The chemical problem at this site was how to cover a greasy helical surface, rich in leucine and isoleucine, while accommodating the charged and polar groups along it and in nearby loops. The target was a DUF753 domain-containing protein from Bdelloidea, possibly a single domain of it, and the binder was a nanobody. All structures and binding effects were computed by a structure prediction model, not measured.

Target sequence: MCLASASAGWCYQCDSRNPRCGMQIDQTIGIDKTPCNGQCYTYLRKNILYRGCSWEHGFMTAQTTFTAVYEKDGLWLFCDTPLCNSNAAPIMDEILLSILNNP

Starting nanobody: QVQLVESGGGLVQAGGSLRLSCVVSGSVDGILLMGWYRQAPGKQRELVAAILPSGRLYYVDSVKGRFTISKDNAKKTVYLQMNSLKPEDTADYFCNLLEYKGNIEQVWGQGTQVTVSS

The two are predicted to dock like this:
Amino acid sequence: MCLASASAGWCYQCDSRNPRCGMQIDQTIGIDKTPCNGQCYTYLRKNILYRGCSWEHGFMTAQTTFTAVYEKDGLWLFCDTPLCNSNAAPIMDEILLSILNNP
Amino acid sequence: QVQLVESGGGLVQAGGSLRLSCVVSGSVDGILLMGWYRQAPGKQRELVAAILPSGRLYYVDSVKGRFTISKDNAKKTVYLQMNSLKPEDTADYFCNLLEYKGNIEQVWGQGTQVTVSS
Repeated sequence: MCLASASAGWCYQCDSRNPRCGMQIDQTIGIDKTPCNGQCYTYLRKNILYRGCSWEHGFMTAQTTFTAVYEKDGLWLFCDTPLCNSNAAPIMDEILLSILNNP
Repeated sequence: QVQLVESGGGLVQAGGSLRLSCVVSGSVDGILLMGWYRQAPGKQRELVAAILPSGRLYYVDSVKGRFTISKDNAKKTVYLQMNSLKPEDTADYFCNLLEYKGNIEQVWGQGTQVTVSS
């Protein structure tokens, strides 16, 4: 029954060049998903938001969920439940706005 | 080495409008977001507007409904349209960006002066 001890199981896999894979996924029809034994991620670099499974990029050690990780010239957020990477944009906004207001 | 160049400031009467521009040059890899700050004489620099990663626009309360931030990715330019200007909007306006180059770093332009006369 409980097969996903530290893994998300499934993640959205797309990027924001697809208009349905923007900062928030509202409609799931036609959005790719990937099986994932690691965490789901959302990754912002150069105004493109990427989604996928953390193991795709060598993040083999679990990261604290919804806490900013700065790697590979961008901002990463991770989460541990199925398809949890649908709506990371509000958290990214808050993190970056906090940086702007506290230089 | 990213550089920011602001333009569009000047002297305008209260109720008038100005459009500020910020042109980004150099390498743009690692840019997380861009915004506008202002600093009046004797005051702390304050964030005026920013384009957030969600696409949401941030404005400080004192300019909501009067200022609009936008960008043109092809021209690598960020704009601040300032309408219904008031004397309290008088300040140096600075374009700013956040980038990641091993750490989060801010890059600042030289600023452009906006003076609103009564």

Residues were numbered sequentially along each chain, without an antibody scheme. Each design was built from, and compared with, the best sequence so far, called the parent sequence.

Against the target, the L33K, L52G and S54F design was predicted to perform worse than the parent sequence. It had no reliable pose. In CDR1, L33 had packed on target L96 and L100, while in CDR2, L52 had rested on target D93 and S54 had hydrogen-bonded to it. A charge on the greasy patch, lost packing or the missing hydroxyl could each have been responsible.

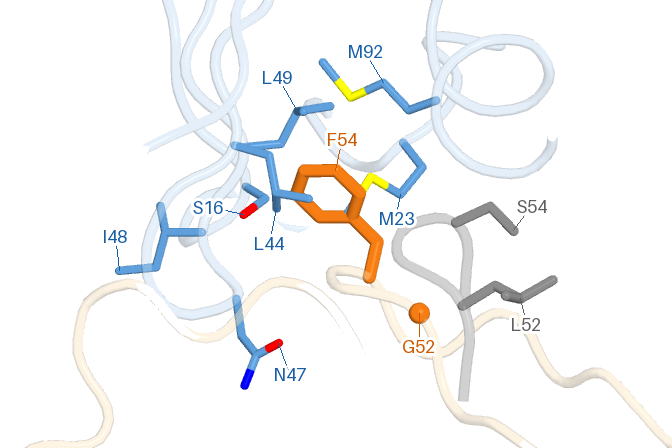
S54F and L52G on the parent pose near target M23, L44 and M92, with old side chains gray, new ones orange and target residues blue. Each close-up shows one of several predicted models, with close polar atoms joined by dashes; the text counts only contacts that most of the models share.

Predicted consequence of L32Y and Y100F: strengthened binding. The pose shifted, and CDR1 residue 32 lost its contact with target L96. In CDR3, Y100 had hydrogen-bonded to the backbone of target Y70, whereas F100 packed on target L44, N47 and L96 and formed backbone hydrogen bonds with target K46 and N47. Dropping the hydroxyl may have let the ring settle among the leucines. Both substitutions were carried forward.

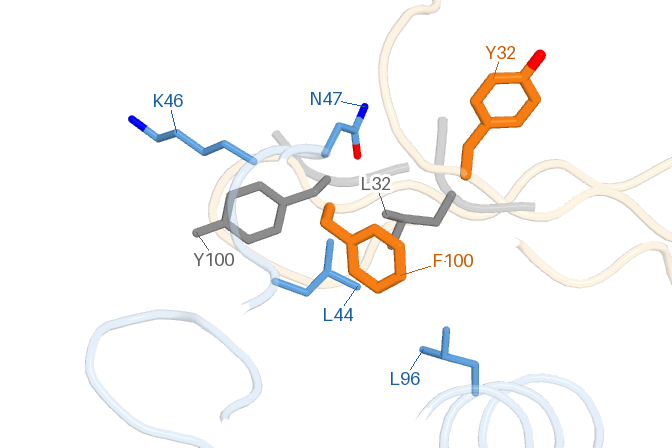
Y100F and L32Y near target L44, K46, N47 and L96, with the old binder laid onto the new pose.

From what the model said, S54R, R56K and F100Y likely diminished binding greatly. No dependable pose emerged. They removed the serine that bonded to target D93, shortened the CDR2 arginine that formed a salt bridge with target E94, and returned a hydroxyl to the ring beside the target's leucines.

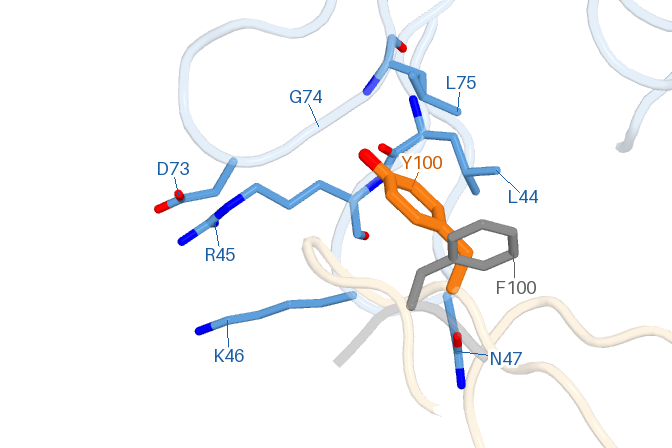
F100Y on the parent pose near target L44, K46, N47 and L75.

Computationally, the binder carrying Y58F, E99I and Q106L bound very unfavorably compared with the parent sequence. Its placement was uncertain. Y58 in CDR2 had packed on target L97, and Q106 in CDR3 had only grazed the target. E99, also in CDR3, had hydrogen-bonded to target N47, which an isoleucine side chain could not do.

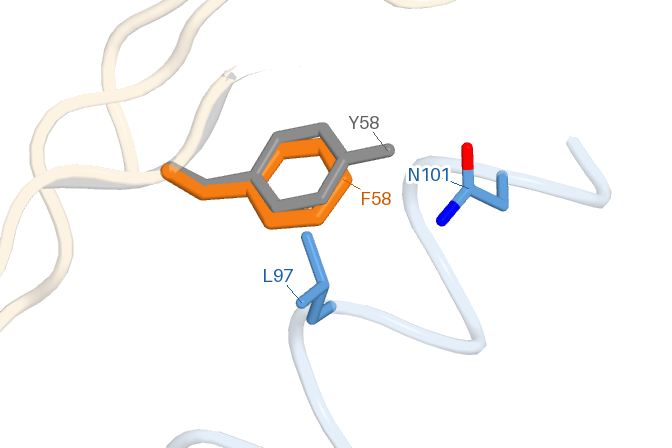
Y58F on the parent pose near target L97 and N101.

With Y58I and L98F, the predicted affinity fell. I58 still packed on target L97, and F98 in CDR3 reached target I99 as well as L100. However, framework Y37 lost its packing on target L100, and F100 lost its backbone bond to target K46. The larger residue 98 may have unsettled its neighbors.

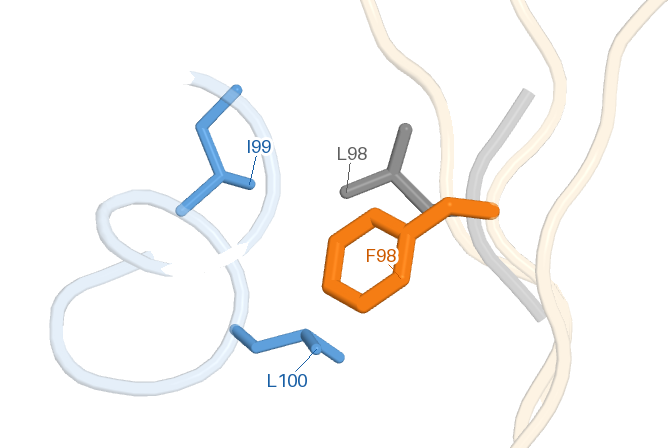
L98F near target I99 and L100.

The P53E and S54G design was predicted to perform far worse than the parent sequence. The model could not place it reliably. P53 in CDR2 had packed on target M23 and L96. Glutamate probably suited that apolar spot poorly, especially near the acidic target D93, and glycine had no hydroxyl to offer that aspartate.

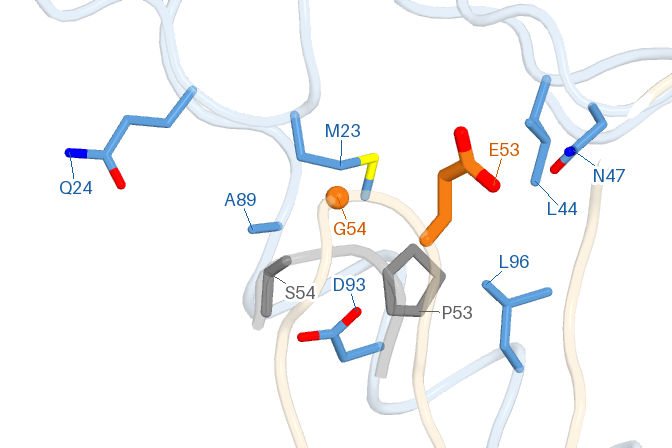
P53E and S54G near target M23, D93 and L96.

Predicted consequence of R56K and G102T: preserved binding. K56 gave up the salt bridge to target E94, while T102 in CDR3 gained a backbone hydrogen bond to target Y70. Either the changes offset each other or neither mattered much. The parent sequence was kept.

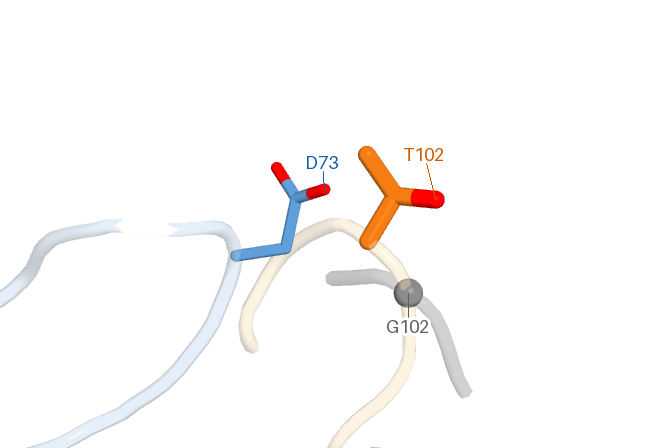
G102T near target D73.

According to the model, E99K and Q106I likely weakened binding sharply. No credible pose was found. As with E99I and Q106L, the glutamate that bonded to target N47 was replaced, and residue 106, near target L100 and P103, became hydrophobic. Their effects could not be separated.

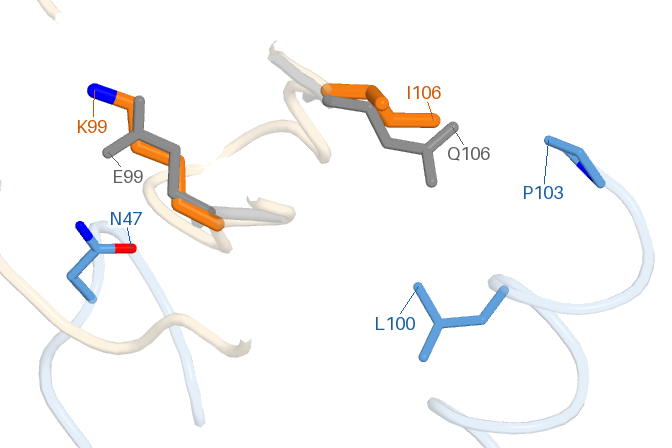
E99K and Q106I on the parent pose near target N47, L100 and P103.

Computationally, the binder carrying F100H and G102S bound unfavorably compared with the parent sequence. S102 only brushed target D73. H100 packed on target G74 and hydrogen-bonded to the backbone of target D73, abandoning the leucines and the backbone pairing with target K46 and N47. A polar ring seemed less able to hold that position.

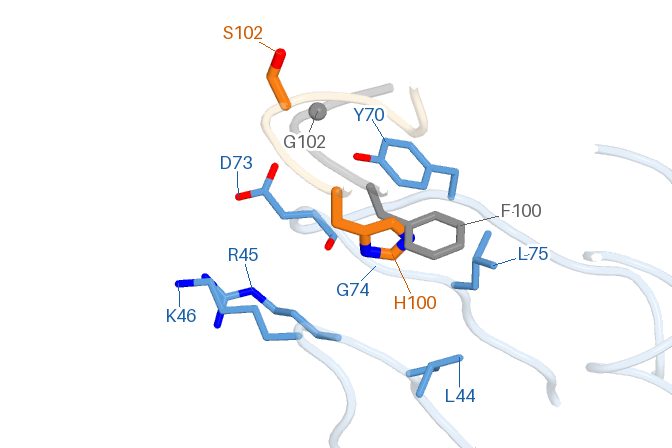
F100H and G102S near target L44, K46, D73 and G74, with the old binder laid onto the new pose.

With D29S and F100W, the modelled affinity fell. The pose was unresolved. D29 in CDR1 had bonded to target N47 through its backbone, which serine could in principle retain. Tryptophan, bulkier and partly polar, may have fitted the phenylalanine's site poorly.

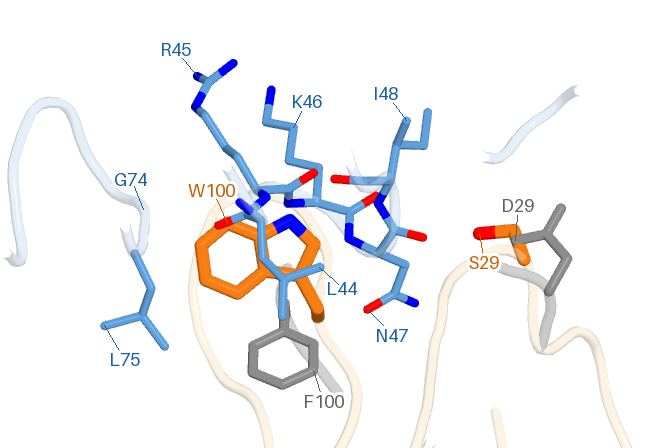
F100W and D29S on the parent pose near target L44, K46, N47 and L75.

The L33F and R56K design was predicted to perform better than the parent sequence. F33 kept target L96 and exchanged target L100 for M23, a methionine well suited to packing against a ring. Binder P53 gained target M92 and D93, while K56 again lost the salt bridge. R56K had already appeared in a neutral design, which pointed to L33F without isolating it. Both were carried forward.

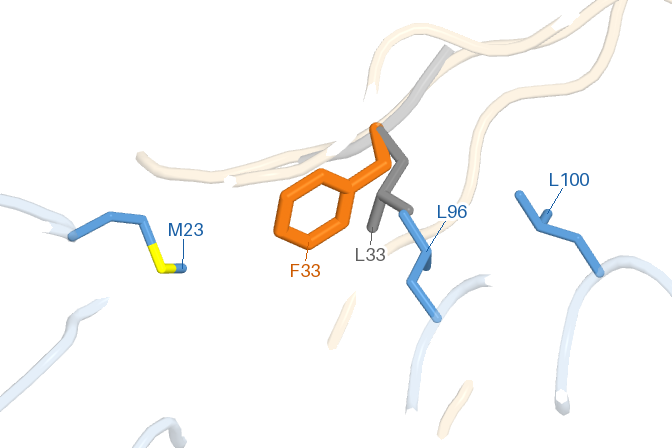
L33F near target M23, L96 and L100.

Predicted consequence of L52Y and N103L: greatly weakened binding. No trustworthy pose remained. N103 in CDR3 had scarcely reached target Y70, but L52 had lain against target D93 and L97, where tyrosine may have been too large.

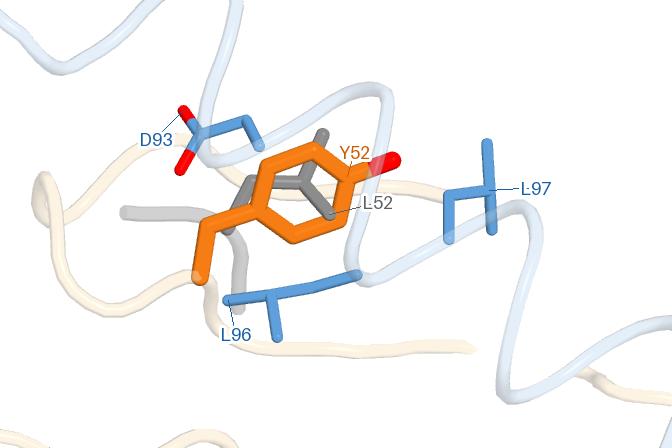
L52Y near target D93, L96 and L97.

From what the model said, L52M, S54F and I104F likely diminished binding severely. The binder had no settled placement. I104 in CDR3 had packed on target I99. The other substitutions altered both the leucine resting on target D93 and the serine bonded to it, plausibly loosening CDR2 from the helix.

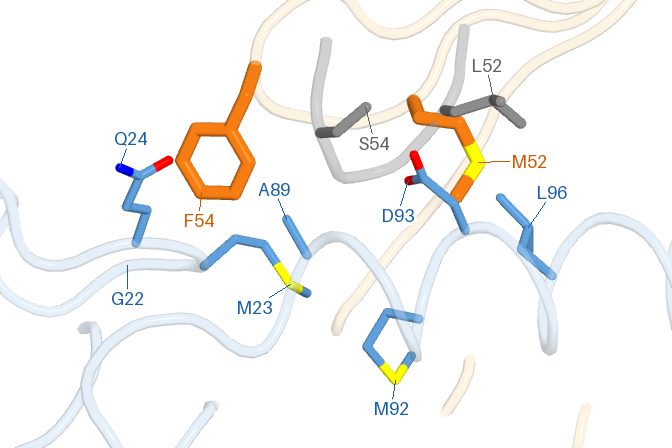
S54F and L52M on the parent pose near target M23, D93 and L96.

Computationally, the binder carrying F33Y and L52F bound far less favorably than the parent sequence. Y33 left target M23 and L96 for L100. F52 added contact with target L96, but P53 lost target M92 and D93, and S54 lost its backbone bond to target D93. The added bulk appeared to displace useful neighbors.

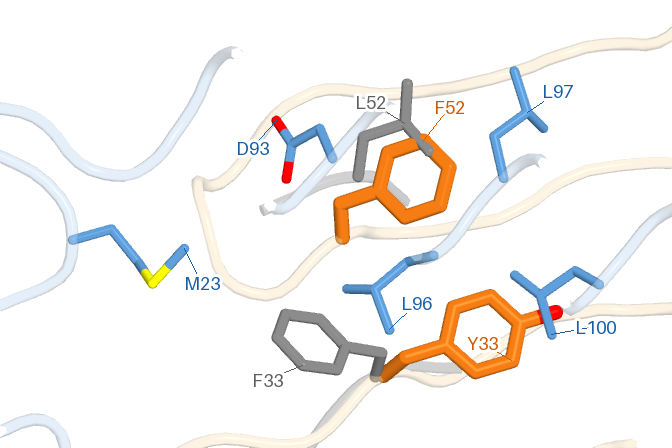
L52F and F33Y near target M23, D93, L96, L97 and L100.

With L52P and Y58G, the predicted affinity fell steeply. No pose could be assigned with confidence. Both original side chains had covered target L97, so that packing was probably lost, and proline may also have distorted CDR2.

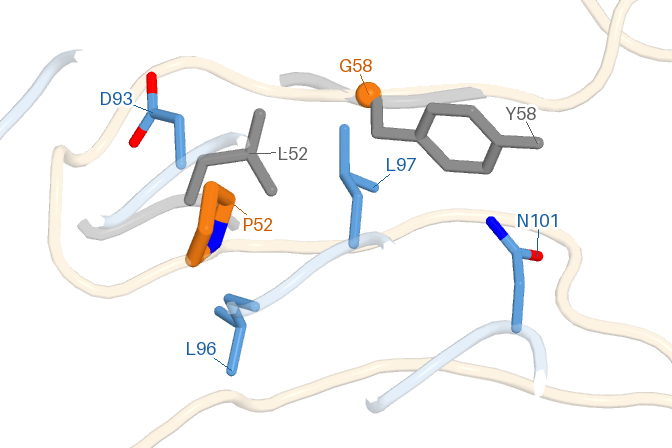
L52P and Y58G on the parent pose near target D93, L96 and L97.

The F100Y and K101R design was predicted to perform worse than the parent sequence. R101 in CDR3 made no lasting contact, where lysine had skimmed target K46 and N47. Y100 packed on target Y70 and L75 but lost target L44 and the backbone bonds to target K46 and N47, again suggesting that a polar group on this ring was unwelcome.

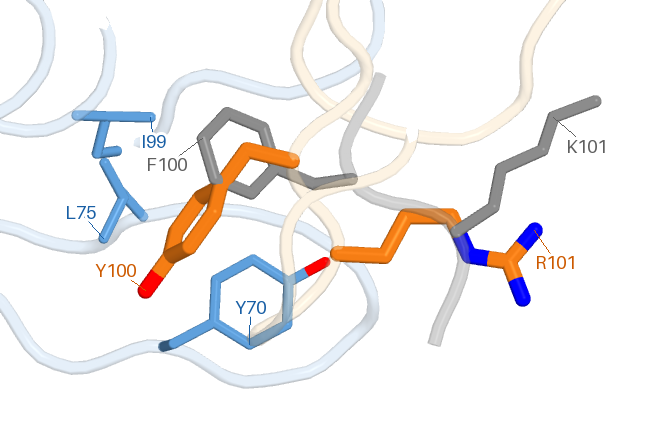
F100Y and K101R near target Y70, L75 and I99, with the old binder laid onto the new pose.

Predicted consequence of Y58E, K101T and I104F: strengthened binding. E58 still packed on target L97, and T101 remained a marginal contact. F104 extended from target I99 to L75, I95 and L96, apparently filling a hydrophobic patch that isoleucine had only edged. Its share of the gain was uncertain, since I104F had also accompanied L52M and S54F in a much poorer design. All three substitutions were carried forward.

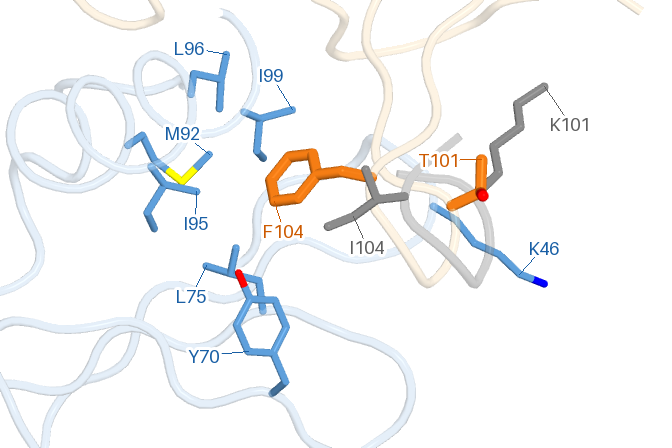
I104F and K101T near target K46, L75, I95, L96 and I99.

According to the model, G102T and F104W likely enhanced binding. T102 packed on target D73, and T101 gained a backbone bond with target K46. W104 kept the phenylalanine's contacts, added target M92 and Y70, and hydrogen-bonded to that tyrosine. Indole seemed to suit a broad greasy patch with a polar rim. Both substitutions were carried forward.

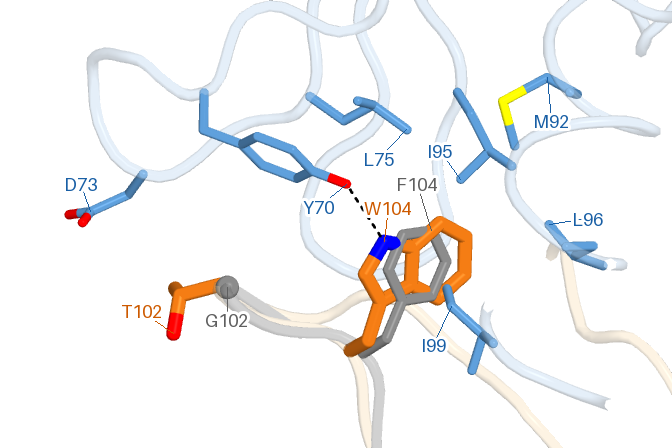
F104W and G102T near target Y70, D73, M92, I95 and I99.

Computationally, the binder carrying I31Q and L52I bound much less favorably than the parent sequence. It had no reliable pose. I31 in CDR1 had packed on target M23, L44 and L49, an apolar cluster probably ill suited to glutamine. Isoleucine at 52 also changed the shape presented to target D93 and L97.

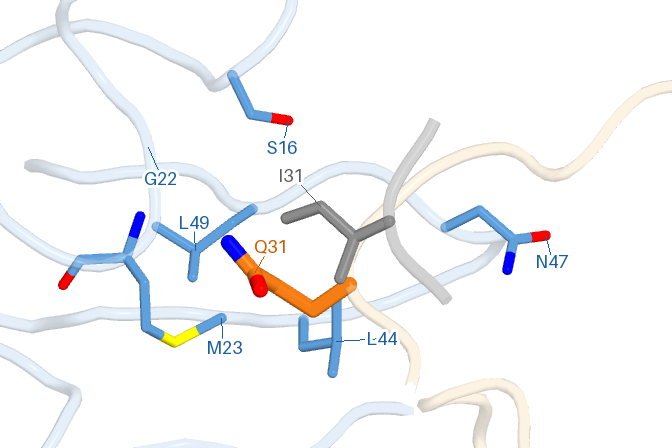
I31Q on the parent pose near target M23, L44, N47 and L49.

The best design overall carried L32Y, L33F, R56K, Y58E, Y100F, K101T, G102T and I104W. It was predicted to bind far better than the starting nanobody, with a confidently modelled interface.

Final nanobody: QVQLVESGGGLVQAGGSLRLSCVVSGSVDGIYFMGWYRQAPGKQRELVAAILPSGKLEYVDSVKGRFTISKDNAKKTVYLQMNSLKPEDTADYFCNLLEFTTNWEQVWGQGTQVTVSS

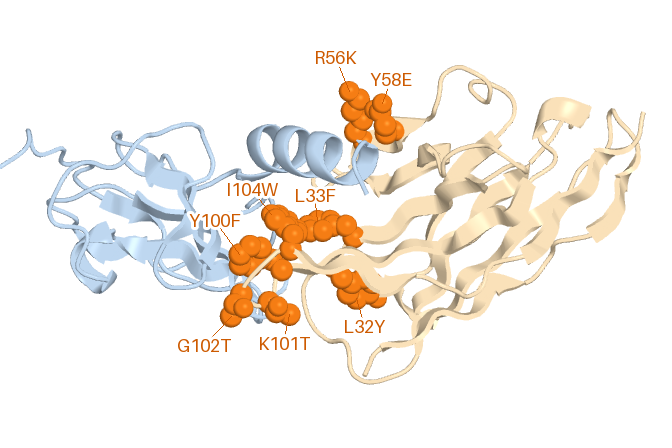
The final complex, with the target pale blue, the binder pale orange and side chains that differ from the start as orange spheres.

The predictions favored hydrophobic side chains matched in shape to each part of this target, although every substitution was tested alongside others. Binder position 104 suited a large aromatic, preferably tryptophan, between target Y70, L75 and the helix. Position 100 suited phenylalanine against target L44 and L75, with the neighboring backbone paired to target K46 and N47. I31, F33 and P53 covered target M23 and nearby leucines, L52 lay on target L97, and framework Y37 and L47 held target L100. The polar contacts that seemed worth keeping were S54 to target D93 and E99 to target N47, whereas the salt bridge to target E94 appeared dispensable. The predictions argued against polar rings at binder position 100, polar or charged groups at 31, 33 and 53, replacement of L52 or S54, and added bulk that cost neighboring residues their contacts.